Side-chain fit between a minibinder and a Stenotrophomonas acyl carrier protein

The site on this Stenotrophomonas acyl carrier protein posed a mixed chemical problem. A helix displayed aromatic and aliphatic side chains next to polar ones, and the flanking loops carried a tryptophan and charges of both signs. A binder had to cover nonpolar surface while leaving charged groups access to water or a partner. All structures and changes in binding described here were computed predictions, not experimental observations.

Target sequence: MKGNLRERDALSPTGFYDQYYADSGLDQEIVGELLEHVADELRLPSGKLRPGDRFSKELSPGEAHSWDSGYGVLIFELQSLARKRGIAVDRRVDSLDDYIRIMAGIY

Starting minibinder, 64 residues: SKDEEVTKKIFALIKDVIENARGGEAEYFAYINQFVALIEQIEDEDLQKRLAKEFFFVLEAKAQ

Predicted structure:
Amino acid sequence: MKGNLRERDALSPTGFYDQYYADSGLDQEIVGELLEHVADELRLPSGKLRPGDRFSKELSPGEAHSWDSGYGVLIFELQSLARKRGIAVDRRVDSLDDYIRIMAGIY
Amino acid sequence: SKDEEVTKKIFALIKDVIENARGGEAEYFAYINQFVALIEQIEDEDLQKRLAKEFFFVLEAKAQ
């Protein structure tokens, strides 16, 4: 539900990491940077984002244009970085968690 | 310019997606690989972002 994003309590970048990624083994600074980057590209408040949010649903810019977002830029960046590192990303990036885990694994 | 030449190739790729893509998963990644190889040659970062938005708009519509 697109409207549910706005009803959430805001988390600081530290709060987001502590709640969802503390036991992940991922670098806290990298996770925070990725969260902020996604939020900036999509023009969404970073504190309202959650790992399970899907680019085509909760993170969609509008009802009729779910694919007309910054998603294309994020995926182009992910695939380009993976290519530079010799890594094949052959699964769809559907959620914020997918993006964070794949990108953090490429860093 | 180099960006103009590469942009023409990217629009040809977009046209191919519009006309021929069927939405299969292997096809999806094959188109992405072709796009990434072209977009890396673009020097203008704002142009890169605009082309990525155009390309993925079309590609994701086919994958629906």

The binder engaged the site through its second and third helices. Its Ile39, Gln48, Ala52 and Phe56 surrounded target Phe76, while its Tyr28 and Phe29 met the loop bearing target Arg92. Binder Glu40 and Glu60 formed salt bridges with target Arg83 and Arg92, respectively. Each step was made on, and compared with, the best design so far, called the parent sequence.

The first step, F29Y+I39K, ranked far lower than the starting design. In the binder's second helix, Phe29 had lain against target Asp90, Arg91 and Arg92, and Ile39 against target Phe76. The variant could not be placed reliably on the target. Burying a lysine's charge beside a phenyl ring may have been costly, although the tyrosine could also have contributed.

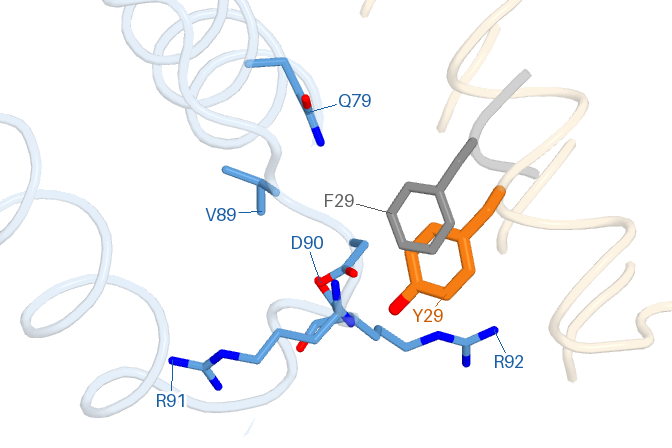
F29Y near target Asp90, Arg91 and Arg92, with the old side chain in gray, the new one in orange and target residues in blue. The close-ups each come from a single predicted structure, whose polar contacts are dashed; the text goes by what most predictions agree on, which may be fewer bonds.

With F56Y+F57Q, the predicted effect was negative. On the third helix, binder Tyr56 retained the phenylalanine's contacts with target Gly72, Ile75 and Phe76, but Gln57 only grazed target Trp67, against which Phe57 had rested. Lost aromatic packing was a plausible cause, as was the introduction of a hydroxyl into nonpolar surroundings.

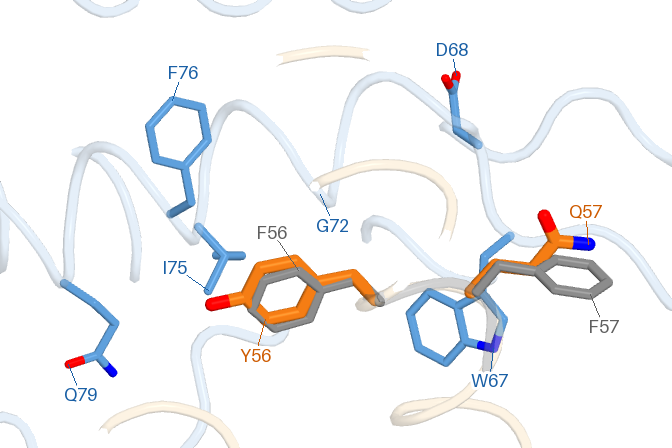
F56Y+F57Q with target Trp67, Gly72, Ile75 and Phe76.

I32A+K49I came out far behind in the prediction. Binder Ile32 had met target Gln79, and binder Lys49 had met target Val73, but no dependable arrangement emerged after the edits. Alanine offers much less packing surface than isoleucine, and isoleucine lacks lysine's reach and charge, so either edit could have been responsible.

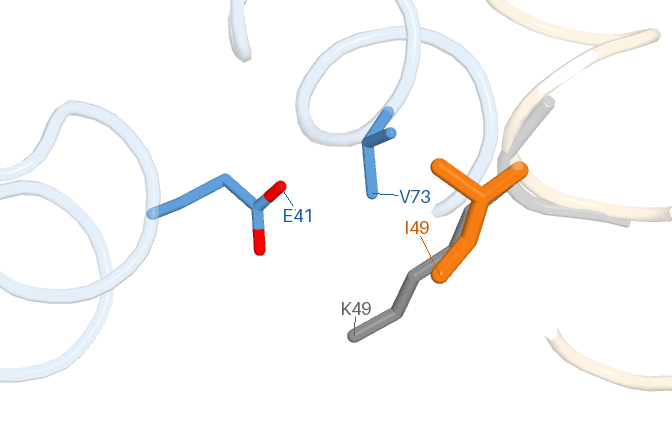
K49I beside target Glu41 and Val73.

The next pair, E60Y+A63D, was inferior by the score. Binder Glu60 had touched target Tyr71 and paired with target Arg92, which binder Ala63 scarcely reached. Tyrosine removed the carboxylate of that salt bridge, and the nearby aspartate apparently did not compensate, though the variant's placement was too uncertain to confirm this.

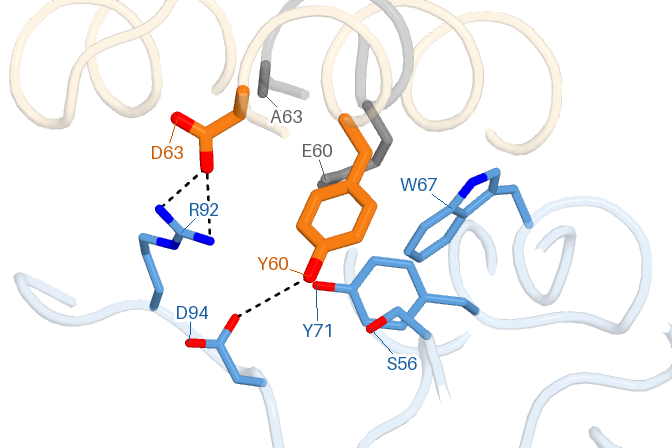
E60Y+A63D near target Trp67, Tyr71 and Arg92.

F29V+F56N had a strongly negative predicted effect. It removed the binder ring lying along target Asp90 to Arg92, together with the ring covering target Gly72, Ile75 and Phe76. The modelled complex was unreliable, perhaps because a small valine and a polar asparagine left two separate patches poorly covered.

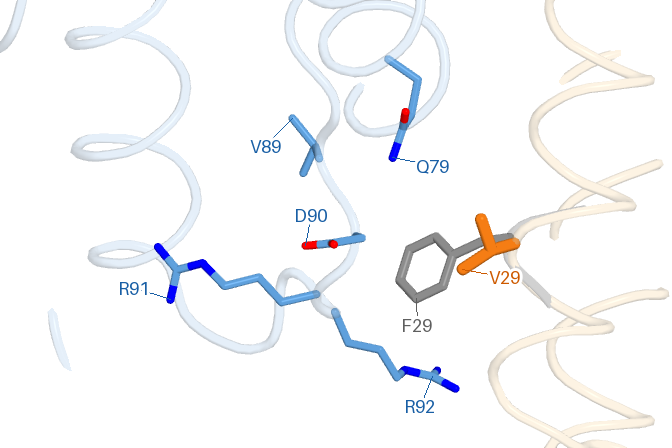
F29V near target Asp90, Arg91 and Arg92, with the variant superimposed on the earlier design's pose.

Combining Q48V+A63D gave a design that ranked lower. Binder Val48 maintained the glutamine's contact with target Phe76, and binder Asp63 turned a marginal contact with target Arg92 into a salt bridge. These contacts did not explain the decline, and they showed that a new ion pair was no guarantee of improvement.

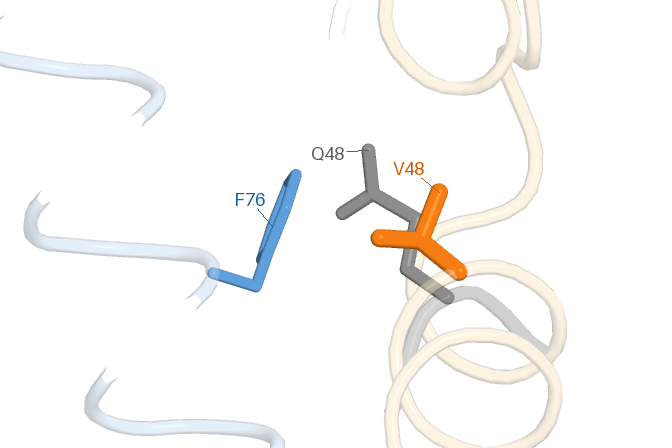
Q48V beside target Phe76.

By the score, I39F+K49Y was greatly inferior. Binder Ile39 and Lys49 had rested on target Phe76 and Val73, respectively, and their aromatic replacements yielded no trustworthy complex. Although rings can suit a nonpolar surface, these may have been too bulky for the space between the helices.

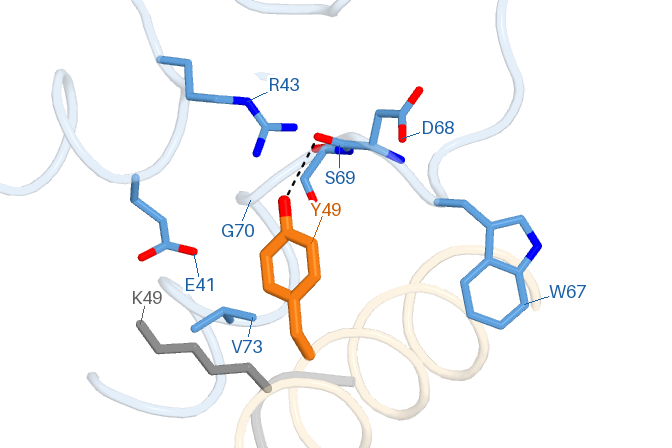
K49Y among target Glu41, Arg43, Asp68 and Val73.

Y28D+K53N ranked far below the parent sequence. Binder Tyr28 had leaned on target Arg92, and binder Lys53 on target Val73. The new contacts could not be assigned with confidence, but both replacements were shorter, and any attraction between aspartate and arginine was presumably too small to offset lost packing.

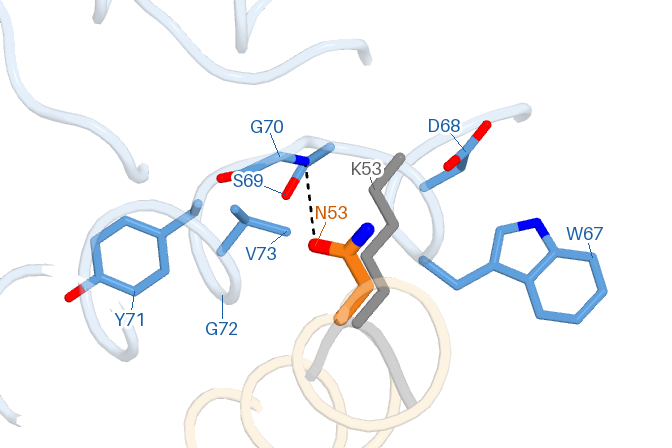
K53N near target Asp68, Ser69 and Val73.

Q48K+A52I came out about level in the prediction and was not retained. Binder Lys48 gave up the glutamine's contact with target Phe76, whereas binder Ile52 kept the alanine's contact with that ring and also reached target Val73. Elsewhere, binder Val36 gained contact with target Phe76, and binder Glu40 lost its salt bridge to target Arg83. The gains and losses may have cancelled.

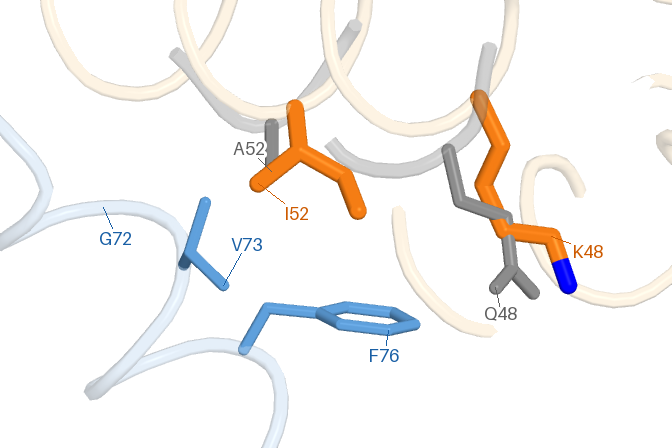
Q48K+A52I with target Gly72, Val73 and Phe76.

For V36S+K49I, the predicted effect was negative. Binder Val36 had sat against target Gln79 and Ser80, and binder Lys49 against target Val73, while the variant's position remained unresolved. Serine probably supplied less packing than valine, but K49I had now appeared in two unfavorable pairs and could equally have been at fault.

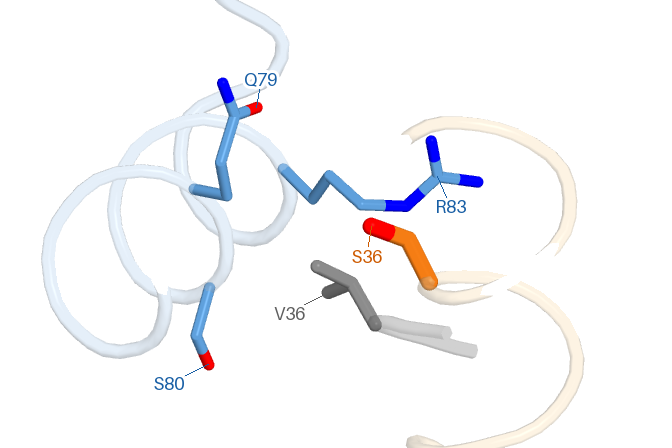
V36S near target Gln79, Ser80 and Arg83.

The step F29Q+I32S fell far behind in the prediction. Binder Phe29 and Ile32, a helical turn apart, had presented a nonpolar surface to the target's Asp90 to Arg92 loop and Gln79. With both made polar, no credible docking remained. This suggested that even these polar target residues were well served by hydrophobic partners lying along their carbon atoms.

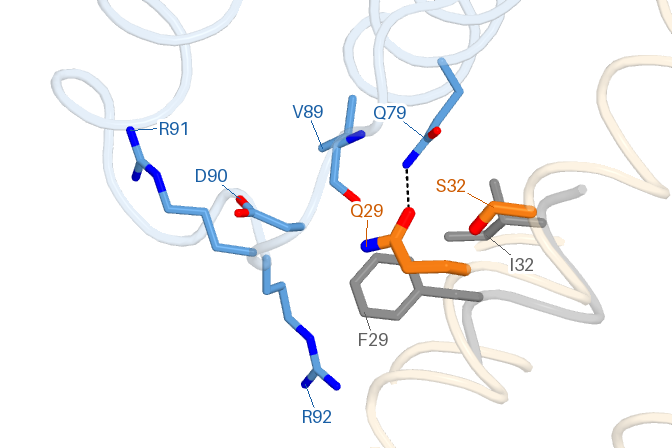
F29Q+I32S with target Gln79, Asp90, Arg91 and Arg92.

N33D+I39A ranked far higher and became the parent sequence. Binder Ala39 still touched target Phe76, and binder Phe35, Val36 and Glu40 now joined it against the ring. Trimming the isoleucine may have let the second helix settle closer, consistent with the poor results of pairs containing lysine or phenylalanine there. Binder Asp33 lightly brushed target Arg83, whereas the asparagine had lacked a stable partner. Charge attraction might therefore also have helped, and neither edit could be credited alone.

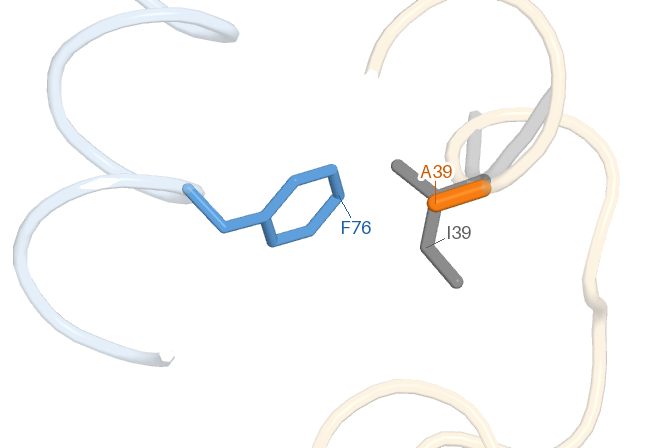
I39A beside target Phe76.

On this background, A52Y+K53V was markedly inferior by the score. Binder Tyr52 extended beyond target Phe76 to Ile75 and Gln79. Binder Lys53 had formed a salt bridge with target Asp68 and touched Ser69 and Val73, but valine merely rested against Asp68. The binder shifted, bringing its Lys49 onto target Phe76 and separating its Phe29, Ile32 and Phe35 from target Asp90, Gln79 and Phe76, respectively. The tyrosine may have acted as a wedge, compounding the loss of the ion pair.

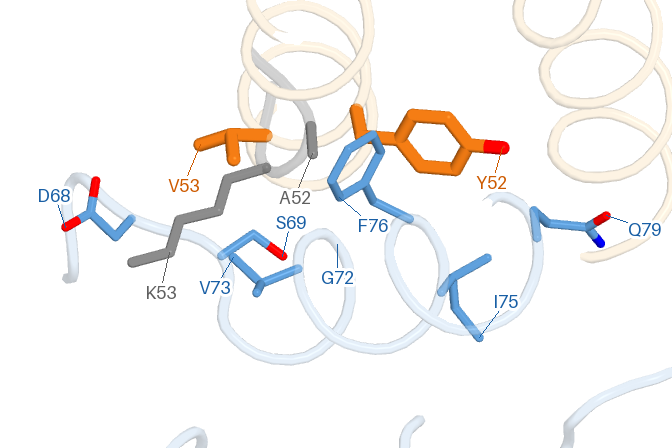
A52Y+K53V with target Asp68, Ile75, Phe76 and Gln79.

A large negative effect was predicted for F29V+Q48R. Binder Val29 reached only target Asp90, where phenylalanine had also covered Arg91. Binder Arg48 stayed against target Phe76 as glutamine had, but binder Glu40 lost contact with the ring. Reduced coverage of the loop would fit the earlier results at position 29, although the arginine's share could not be separated.

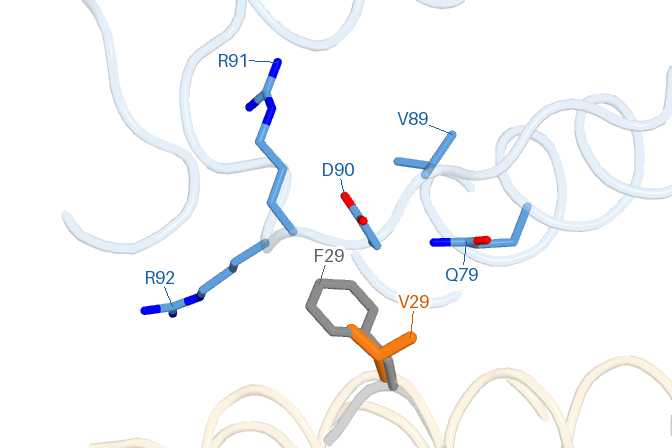
F29V beside target Asp90, Arg91 and Arg92.

V36F+Q48I ranked much lower than the parent sequence. Binder Phe36 added target Gln79 and Arg83 to the valine's contacts with Phe76 and Ser80, and binder Ile48 remained on target Phe76. Binder Asp33 gained a salt bridge to target Arg83, and binder Ala63 a backbone hydrogen bond to target Arg92. However, binder Ala39 and Glu40 left target Phe76, and Glu40 lost its hydrogen bond to target Ser80. The larger side chain probably propped the helix away from the center of the site.

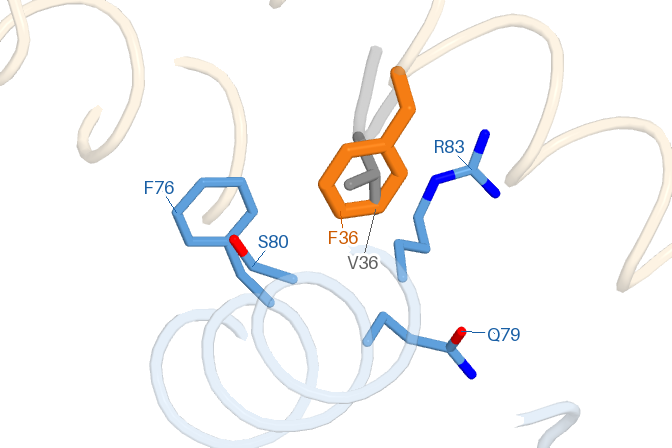
V36F among target Phe76, Gln79, Ser80 and Arg83.

In the prediction, F29M+A39Y came out far behind. Binder Phe29 had covered target Asp90 and Arg91, and binder Ala39 had fitted against target Phe76, but the variant had no well-defined placement. Tyrosine plausibly overfilled the space that alanine occupied, while flexible methionine may have been a poor substitute for a flat ring.

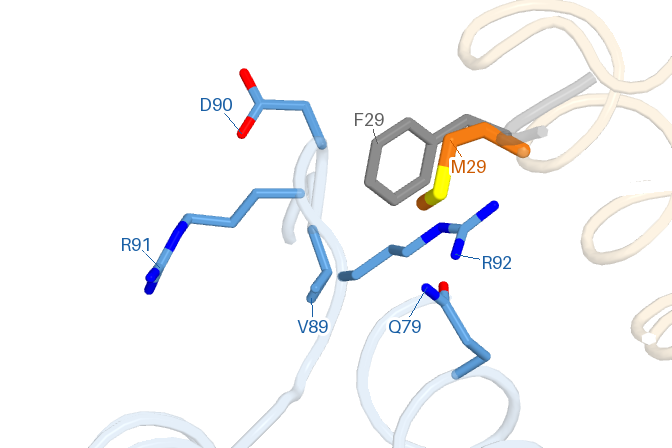
F29M near target Asp90, Arg91 and Arg92.

A37P+E54L was superior by the score, and both edits were carried forward. Binder Pro37 lay against target Arg83, which alanine had only skimmed, and binder Leu54 made a glancing contact with target Trp67, where glutamate had lacked a steady partner. Packing also appeared between binder Val36 and target Gln79, and between binder Glu40 and target Ser80. Proline usually strains a helix, but here it may have adjusted the local fit. Removing the charge at position 54 could also have contributed.

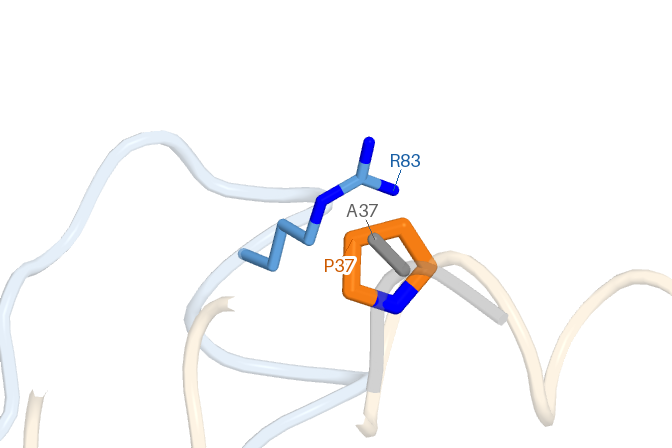
A37P beside target Arg83.

Against the new parent sequence, F35Q+V36F had a strongly negative predicted effect. Binder Gln35 kept little of the phenylalanine's contact with target Phe76, and binder Phe36 exchanged target Gln79 for Arg83. Binder Asp33 paired with target Arg83 and binder Leu54 settled on target Trp67. Yet binder Pro37 parted from that arginine, and binder Glu40 lost both its contact with target Phe76 and its hydrogen bond to Ser80. The same disturbance of Glu40 in both V36F variants pointed to crowding at position 36.

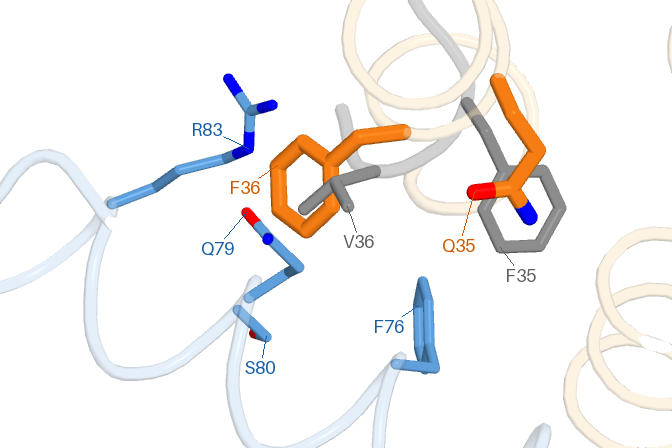
F35Q+V36F with target Phe76, Gln79, Ser80 and Arg83.

F35V+F56M ranked lower. Both binder phenylalanines had touched target Phe76, one from each helix. Binder Val35 made no lasting contact, and binder Met56 held only target Gly72 and Ile75. Uncovering the target's ring from two sides was the likely cost.

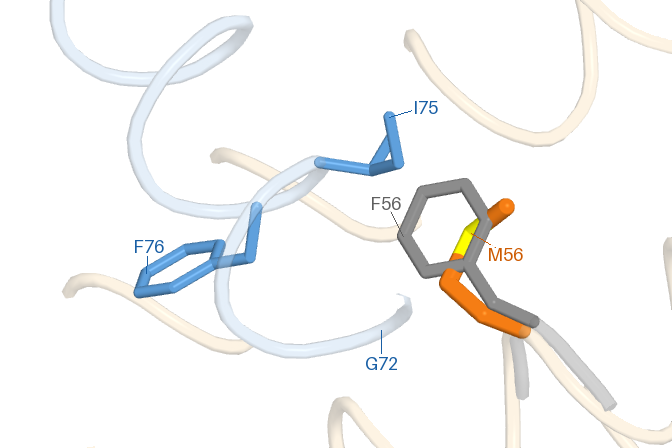
F56M near target Gly72, Ile75 and Phe76.

The best design overall carried N33D+I39A+A37P+E54L. It ranked far higher than the starting design, and its interface was predicted with confidence.

Final sequence: SKDEEVTKKIFALIKDVIENARGGEAEYFAYIDQFVPLAEQIEDEDLQKRLAKLFFFVLEAKAQ

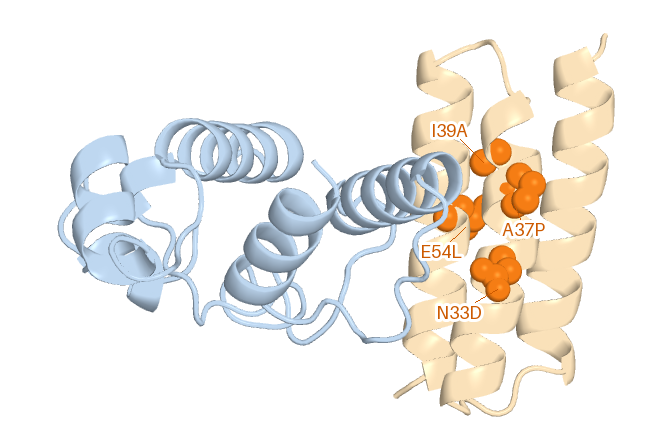
The final complex, with the target in pale blue, the binder in pale orange and the side chains changed from the start as orange spheres.

Taken together, the predictions favored a close-fitting, largely nonpolar enclosure for target Phe76. In the binder, this meant phenylalanines at positions 35 and 56, a compact valine at 36 and alanines at 39 and 52, with Gln48 alongside, although isoleucine at 52 was tolerated in one pair. Around this core, they favored keeping binder Tyr28 and Phe29 on the target's Asp90 to Arg92 loop, binder Ile32 on target Gln79, binder Lys49 on target Val73 and binder Phe57 on target Trp67. Complementary charges completed the interface, with binder Glu40 engaging target Ser80 and Arg83, binder Lys53 engaging target Asp68, and binder Glu60 engaging target Tyr71 and Arg92. Binder Asp33, Pro37 and Leu54 were favored as members of their pairs.

The predictions disfavored designs with large side chains at binder positions 36 and 39, tyrosine at 52, or smaller or more polar replacements for the interface rings. New salt bridges at the edge did not rescue designs that lost packing around target Phe76. Because every step combined two edits, these preferences for individual positions remained inferences.